The starting design is a nanobody directed at a bacterial carrier domain-containing protein, with all three of its CDR loops set against a mostly helical face of the target. Every structure and binding effect described here is predicted by computation, not measured.

Target sequence: MKDKVIEILKDNRPDIDDVENAELVEDGLLDSFDIVTLVSEFDKAFGISIDGADITPDNFNTVEAIVEMLKKNGAK

Starting nanobody: QVQLQESGGGLVQAGGSLRLSCTTSGFTPSLYVLSWFRQAPGEEREFVGAIINKADFTDYADSVKGRFTISRDNAKNTFYLQMNSLKTEDTAVYYCARAVLTARREHEYVWGQGTQVTVSS

Backbone model:
């Protein structure tokens, strides 16, 4: 799961260095457009439908937070 | 077809507050970004802030952080820009815009007509 999340992040934002260790939202690396794109890519990759209530700055701030949010929404 | 209508602009004293509304029409089942932009005379259009339509994810330009808040009322298909602690530098035509991400990762916008905000000293 983590490796797939990293792959999707790099595919959508190849300009972000060291995505695995970044504070993606806190440091302003992802904006609202990035989030909408990532939700669509994650839904497809994991066969889920992410709940809008889980689309928050905290849940997208790190790769680890994204993984936890995806597990909450039924990703394996 | 998506249509956007802004309202709530006007003249306000520096330090005051004003709330803009953006009413959207047209059905969409997917997530989208509703953005606010502004344009002062002789300047390029400037990003102010954005909200995801079905989420509590917002982002703002540094110049307005802590003073402006974007919210939504899904039952009314309306988005709001609450502007507090207004400065003369905030004088501009304010636009709401709905972004569509193209296959090239370009943002294509549907724009409202704009509403004038004038902040006097």
């Amino acid at each position: 799961m983590k490796d797939k999340v990293i792959e999707i992040l790099k595919d959508n934002r190849p300009d972000i260095d060291d995505v695995e260790n970044a504070e993606l939202v806190e440091d302003g690396l992802l904006d609202s457009f990035d989030i909408v794109t990532l939700v669509s890519e994650f839904d497809k990759a994991f066969g889920i439908s992410i709940d809008g209530a889980d689309i928050t700055p905290d849940n997208f701030n790190t790769v680890e937070a994204i993984v936890e949010m995806l597990k909450k929404n039924g990703a394996k | 077809q998506v249509q956007l209508q802004e309202s709530g602009g006007g003249l306000v004293q520096a330090g005051g507050s004003l709330r803009l509304s953006c009413t959207t029409s047209g059905f969409t089942p997917s997530l989208y970004v509703l953005s606010w932009f502004r344009q002062a005379p002789g300047e390029e259009r400037e990003f102010v802030g954005a909200i995801i339509n079905k989420a509590d994810f917002t982002d703002y330009a540094d110049s307005v952080k802590g003073r402006f808040t974007i919210s939504r009322d899904n039952a009314k298909n309306t988005f709001y820009l609450q502007m507090n602690s207004l400065k003369t530098e905030d004088t501009a035509v304010y636009y709401c815009a709905r972004a569509v991400l193209t296959a090239r990762r370009e943002h294509e916008y549907v724009w409202g007509q704009g509403t004038q905000v004038t902040v006097s000293s």

Residues are numbered sequentially along each chain, not by an antibody scheme. The nanobody's CDR1 lies across target Val36 and its neighbours, CDR2 reaches from target Ser32 to the loop around Ile55, and CDR3 gathers around target Phe33.

## Asp56→Pro

Predicted binding is improved by Asp56→Pro in CDR2. The aspartate only grazes target Ile55 and Pro57, whereas proline settles against Ala53, Ile55 and Thr56. A compact, uncharged ring probably suits this largely nonpolar patch, and it may also stiffen the binder's loop. This variant becomes the incumbent, the design on which further changes are made.

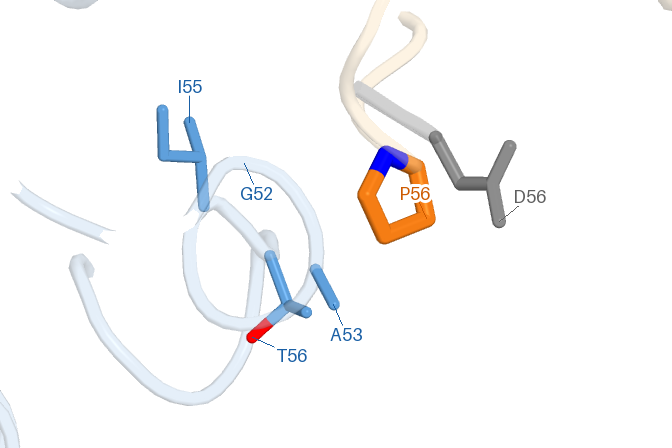
Asp56→Pro, with the old side chain in gray, the new one in orange, and target Gly52, Ala53, Ile55 and Thr56 in blue. These views use one predicted model apiece and draw its polar contacts as dashes; the description keeps to bonds found in a majority of the models.

## Arg105→Lys

Arg105→Lys in CDR3 leaves predicted binding essentially unchanged. The arginine sits near target Arg13, another positive charge, while lysine makes no lasting contact with the target. Binder Leu31 picks up packing on target Ile55, but neither difference yields a clear benefit, so Arg105 stays.

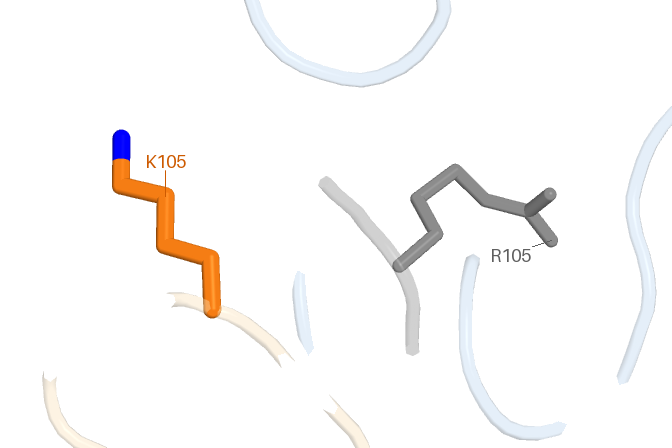
Arg105→Lys, with the old binder laid onto the new pose and no target residue near enough to draw.

## Tyr109→Phe

With Tyr109→Phe in CDR3, the variant outperforms the incumbent in silico. Either ring packs against target Phe33, and removing the hydroxyl may suit that nonpolar setting. Elsewhere, binder Leu101 gains contact with target Thr37, and binder Arg105 now lies against target Glu41 and forms a salt bridge with it. Some of the benefit could therefore come from how the whole loop sits. The change is kept.

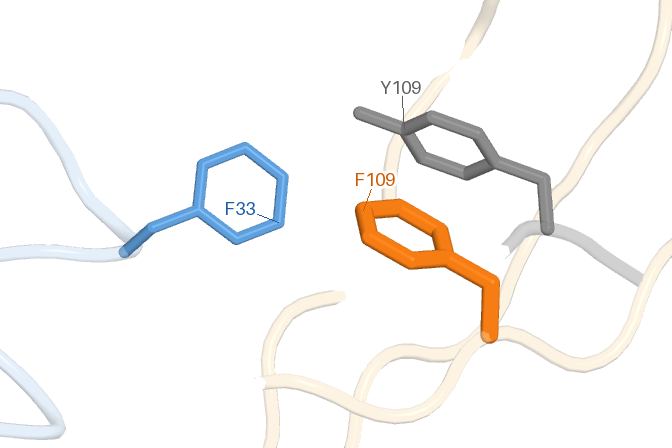
Tyr109→Phe beside target Phe33.

## His107→Phe

His107→Phe, also in CDR3, scores about level with the incumbent. Histidine packs against target Phe33 and Val36 while hydrogen bonding to Thr37 and to the backbone of Phe33. Phenylalanine keeps the packing but cannot make those bonds, and binder Leu101 loses touch with target Thr37. A more hydrophobic ring may roughly repay these losses. His107 is retained.

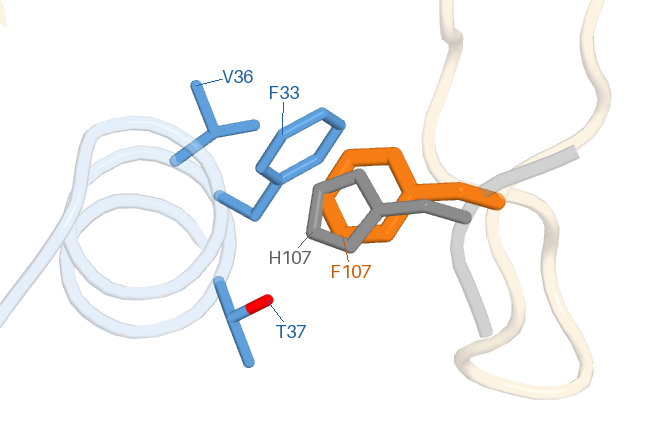
His107→Phe with target Phe33, Val36 and Thr37.

## His107→Val

Predicted binding is sharply reduced by His107→Val. Valine only brushes target Phe33, giving up the hydrogen bonds and the packing on Val36, and binder Leu101 again leaves target Thr37. This short, branched side chain seems unable to reach the surface that a ring covers, so nothing makes up for the missing polar contacts.

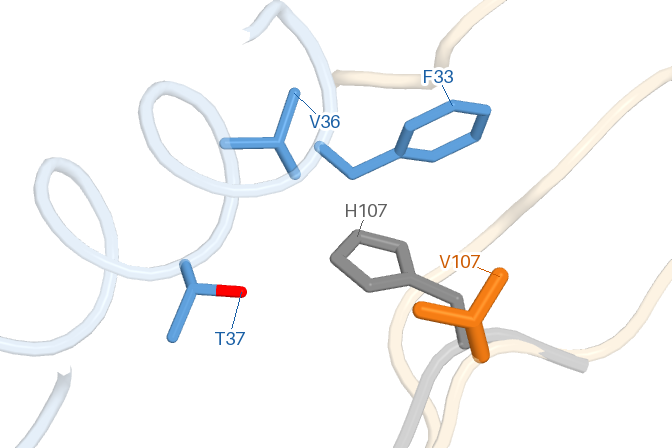
His107→Val with target Phe33, Val36 and Thr37.

## Val33→Met

The CDR1 change Val33→Met scores far below the incumbent. Methionine touches the same target residues as valine, namely Ser32, Phe33 and Val36, but binder Asp59 loses its hydrogen bond to target Ser32. A plausible reading is that valine already fills the available space, and a longer side chain disturbs the contacts around it.

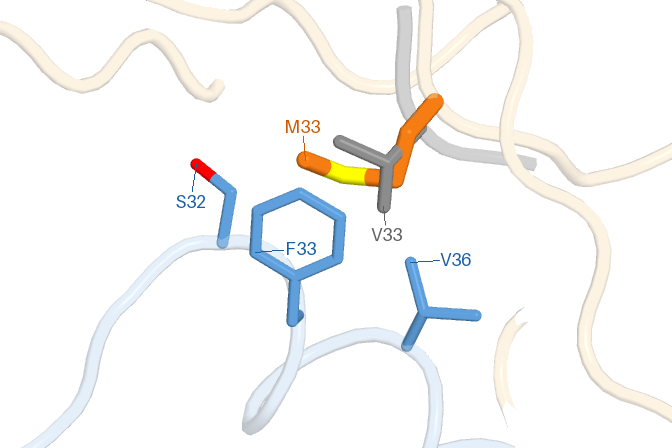
Binder Val33→Met against target Ser32, Phe33 and Val36.

## Ala55→Leu

Ala55→Leu in CDR2 underperforms in silico by a wide margin. Leucine rests on target Ile55 just as alanine does, while the neighbouring binder Pro56 loses its packing on target Ala53 and Thr56. The added bulk finds no new partner and may push CDR2 away from the target.

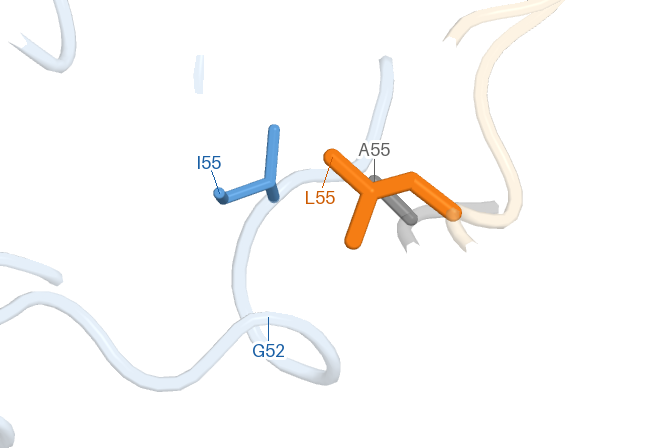
Binder Ala55→Leu near target Gly52 and Ile55.

## Phe57→Arg

With Phe57→Arg in CDR2, predicted binding is greatly reduced. In the incumbent, this phenylalanine spans target Val25, Ser32, Ile35, Thr56 and Pro57, linking the helix to the adjacent loops. The variant cannot be placed reliably on the target, so the arginine's contacts are unknown. A flexible, charged side chain is probably a poor substitute for a ring in such a hydrophobic spot.

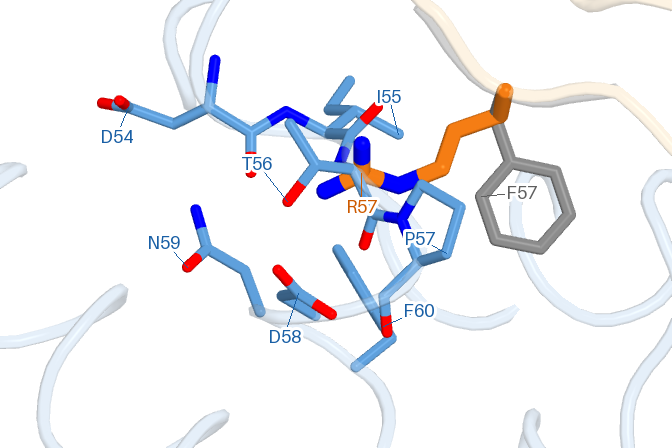
Phe57→Arg, with the variant laid onto the earlier design's pose, beside target residues Asp54 through Phe60.

## Ala55→Arg

Ala55→Arg scores below the incumbent. Arginine keeps the contact with target Ile55 and adds Gly52, and binder Leu31 gains packing on target Val36. Against that, binder Pro56 parts from target Ala53, as does binder Leu101 from target Thr37.

Both larger residues at binder position 55 thus disturb Pro56. Arginine may cost less than leucine because its slender chain can bend toward solvent, whereas leucine branches close to the backbone.

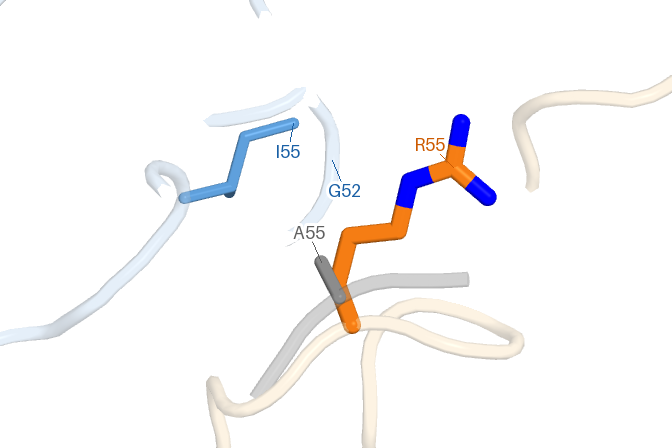
Binder Ala55→Arg near target Gly52 and Ile55.

## Val33→Leu

Predicted binding is reduced by Val33→Leu. Leucine still packs against target Ser32, Phe33 and Val36, so the contacts alone do not explain the drop. Taken with the larger penalty for methionine, it suggests a snug site where even one more carbon is hard to accommodate.

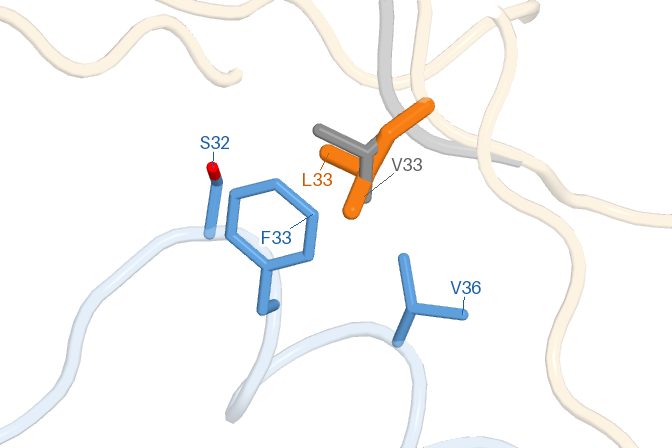
Binder Val33→Leu against target Ser32, Phe33 and Val36.

## His107→Leu

The His107→Leu variant underperforms the incumbent in silico. Leucine holds on to target Phe33 but loses the Val36 contact and histidine's hydrogen bonds. It reaches further than valine, which may explain the milder penalty, yet it apparently cannot cover the helix as a flat ring does.

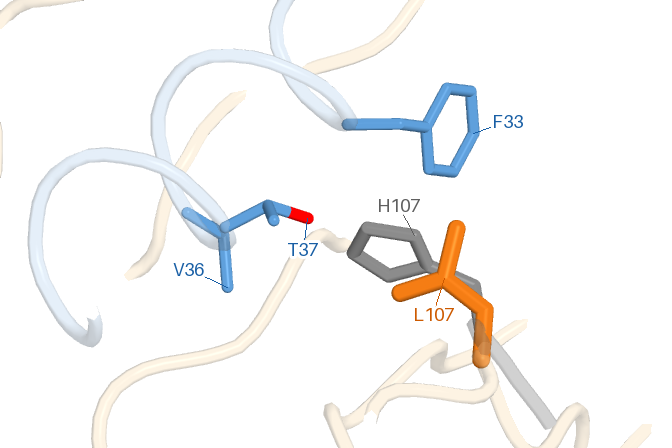
His107→Leu with target Phe33, Val36 and Thr37.

## His107→Trp

His107→Trp makes no appreciable difference to predicted binding. Like phenylalanine, tryptophan packs against target Phe33 and Val36 without reproducing histidine's hydrogen bonds. The position evidently has room for a large ring, whose surface may offset the lost bonds. The incumbent keeps its histidine.

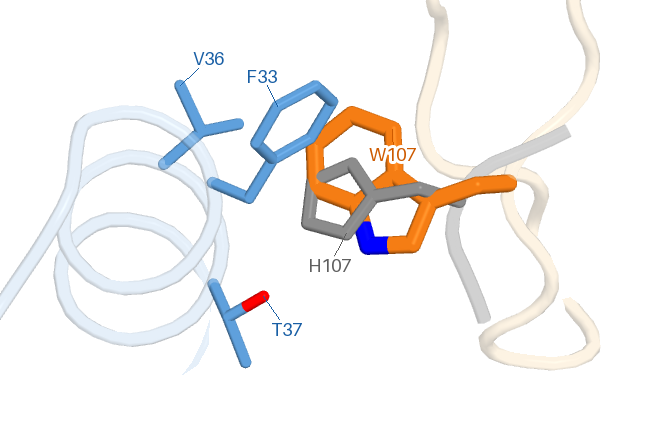
His107→Trp with target Phe33, Val36 and Thr37.

## Leu34→Asn

Leu34→Asn in CDR1 scores above the incumbent. Neither residue makes steady contact with the target, so direct interactions do not account for the gain. Binder Leu31 gains packing on target Val36, while binder Leu101 loses it on target Thr37. The effect may be indirect, perhaps a small shift in how CDR1 presents Leu31 and Val33. Asn34 is carried forward with Pro56 and Phe109.

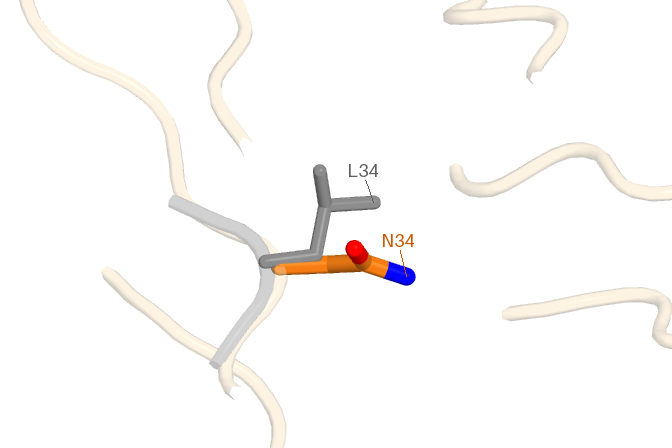
Leu34→Asn, with no target residue close enough to show.

## Lys54→Asn

Predicted binding is about unchanged with Lys54→Asn in CDR2. Both side chains only skim target Gly52 and Ala53. With so little contact, shortening this residue and removing its charge seems to matter little, and Lys54 remains.

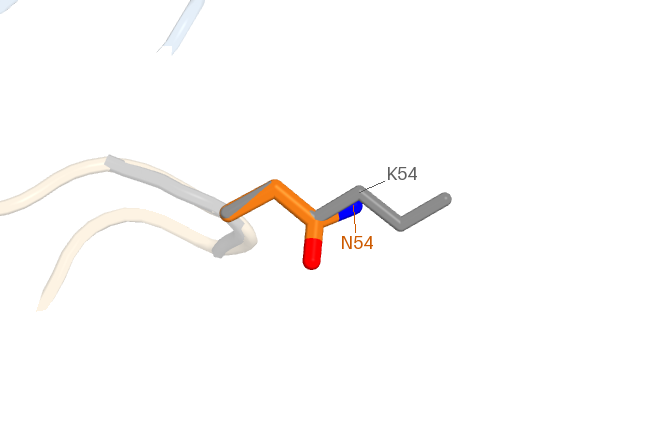
Lys54→Asn, with no target residue within drawing range.

## His107→Phe with Asn34 in place

Made on the incumbent that now carries Asn34, His107→Phe reduces predicted binding. As before, the ring packs against target Phe33 and Val36 and forfeits the hydrogen bonds. This time binder Leu101 moves from target Val36 to Thr37. The contacts do not settle why a previously neutral swap now carries a cost, but the result shows that an outcome in one background need not hold in another.

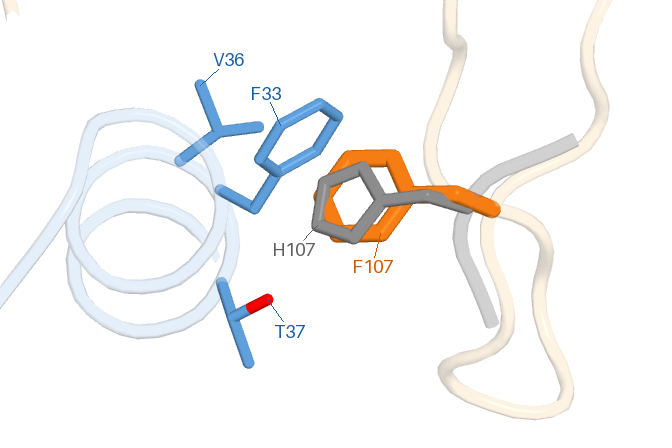
His107→Phe in the Asn34 design, with target Phe33, Val36 and Thr37.

## Val33→Glu

Val33→Glu falls far below the incumbent in silico. Glutamate still touches target Ser32 and Phe33 but loses Val36. Other packing goes too: binder Phe47 with target Phe33, binder Phe57 with target Val25, and binder Asp59 with target Asp31. Like methionine and leucine, glutamate is longer than valine. It also brings a negative charge to a nonpolar site near target Asp31, which probably adds to the penalty.

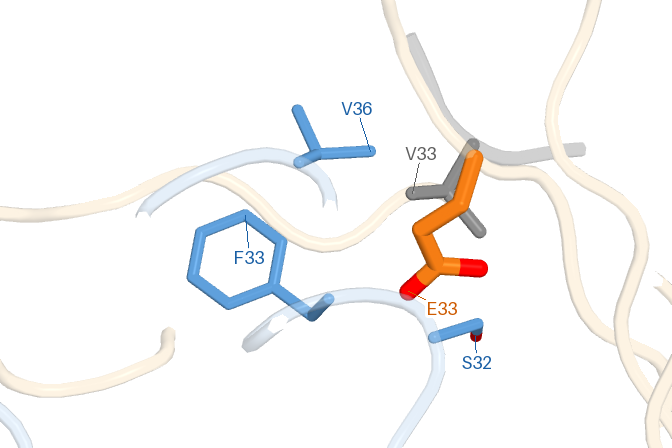
Binder Val33→Glu against target Ser32, Phe33 and Val36.

## The final design

The best design is Leu34→Asn + Asp56→Pro + Tyr109→Phe. Its predicted binding is greatly improved over the start, and its interface is modelled with confidence.

Final nanobody: QVQLQESGGGLVQAGGSLRLSCTTSGFTPSLYVNSWFRQAPGEEREFVGAIINKAPFTDYADSVKGRFTISRDNAKNTFYLQMNSLKTEDTAVYYCARAVLTARREHEFVWGQGTQVTVSS

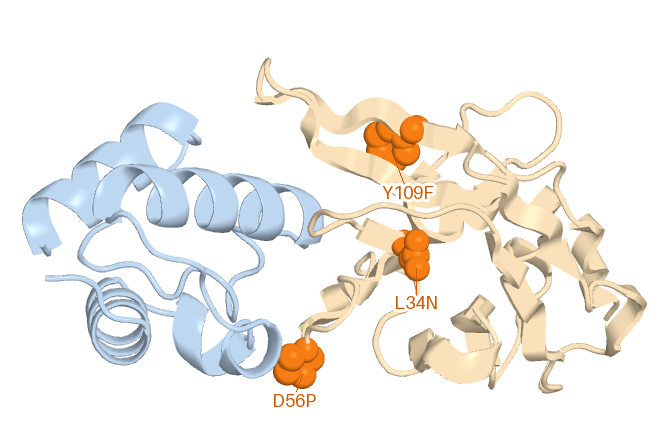
The final complex, with the target in pale blue, the binder in pale orange and the side chains that differ from the start as orange spheres.

## What this target wants from a binder

The predictions favor close nonpolar packing around target Phe33 and Val36. Binder Val33 and His107 touch both, with Phe47, Ala99 and Phe109 against the target's ring, and Leu31 and Leu101 against its valine. Binder position 33 does best with compact valine, and position 109 with phenylalanine over tyrosine. Position 107 calls for a flat ring, and histidine supplies hydrogen bonds as well.

Around target Ile55, the models favor a small Ala55, a rigid Pro56 and an aromatic Phe57 in the binder. Polar contacts flank the hydrophobic centre: binder Asp59 hydrogen bonds to target Ser32, and binder Arg105 pairs with target Glu41. Away from direct contact, asparagine is preferred to leucine at binder position 34.

The changes to avoid, as predicted, are longer side chains at binder positions 33 and 55, aliphatic residues at 107, and charged replacements for Val33 or Phe57.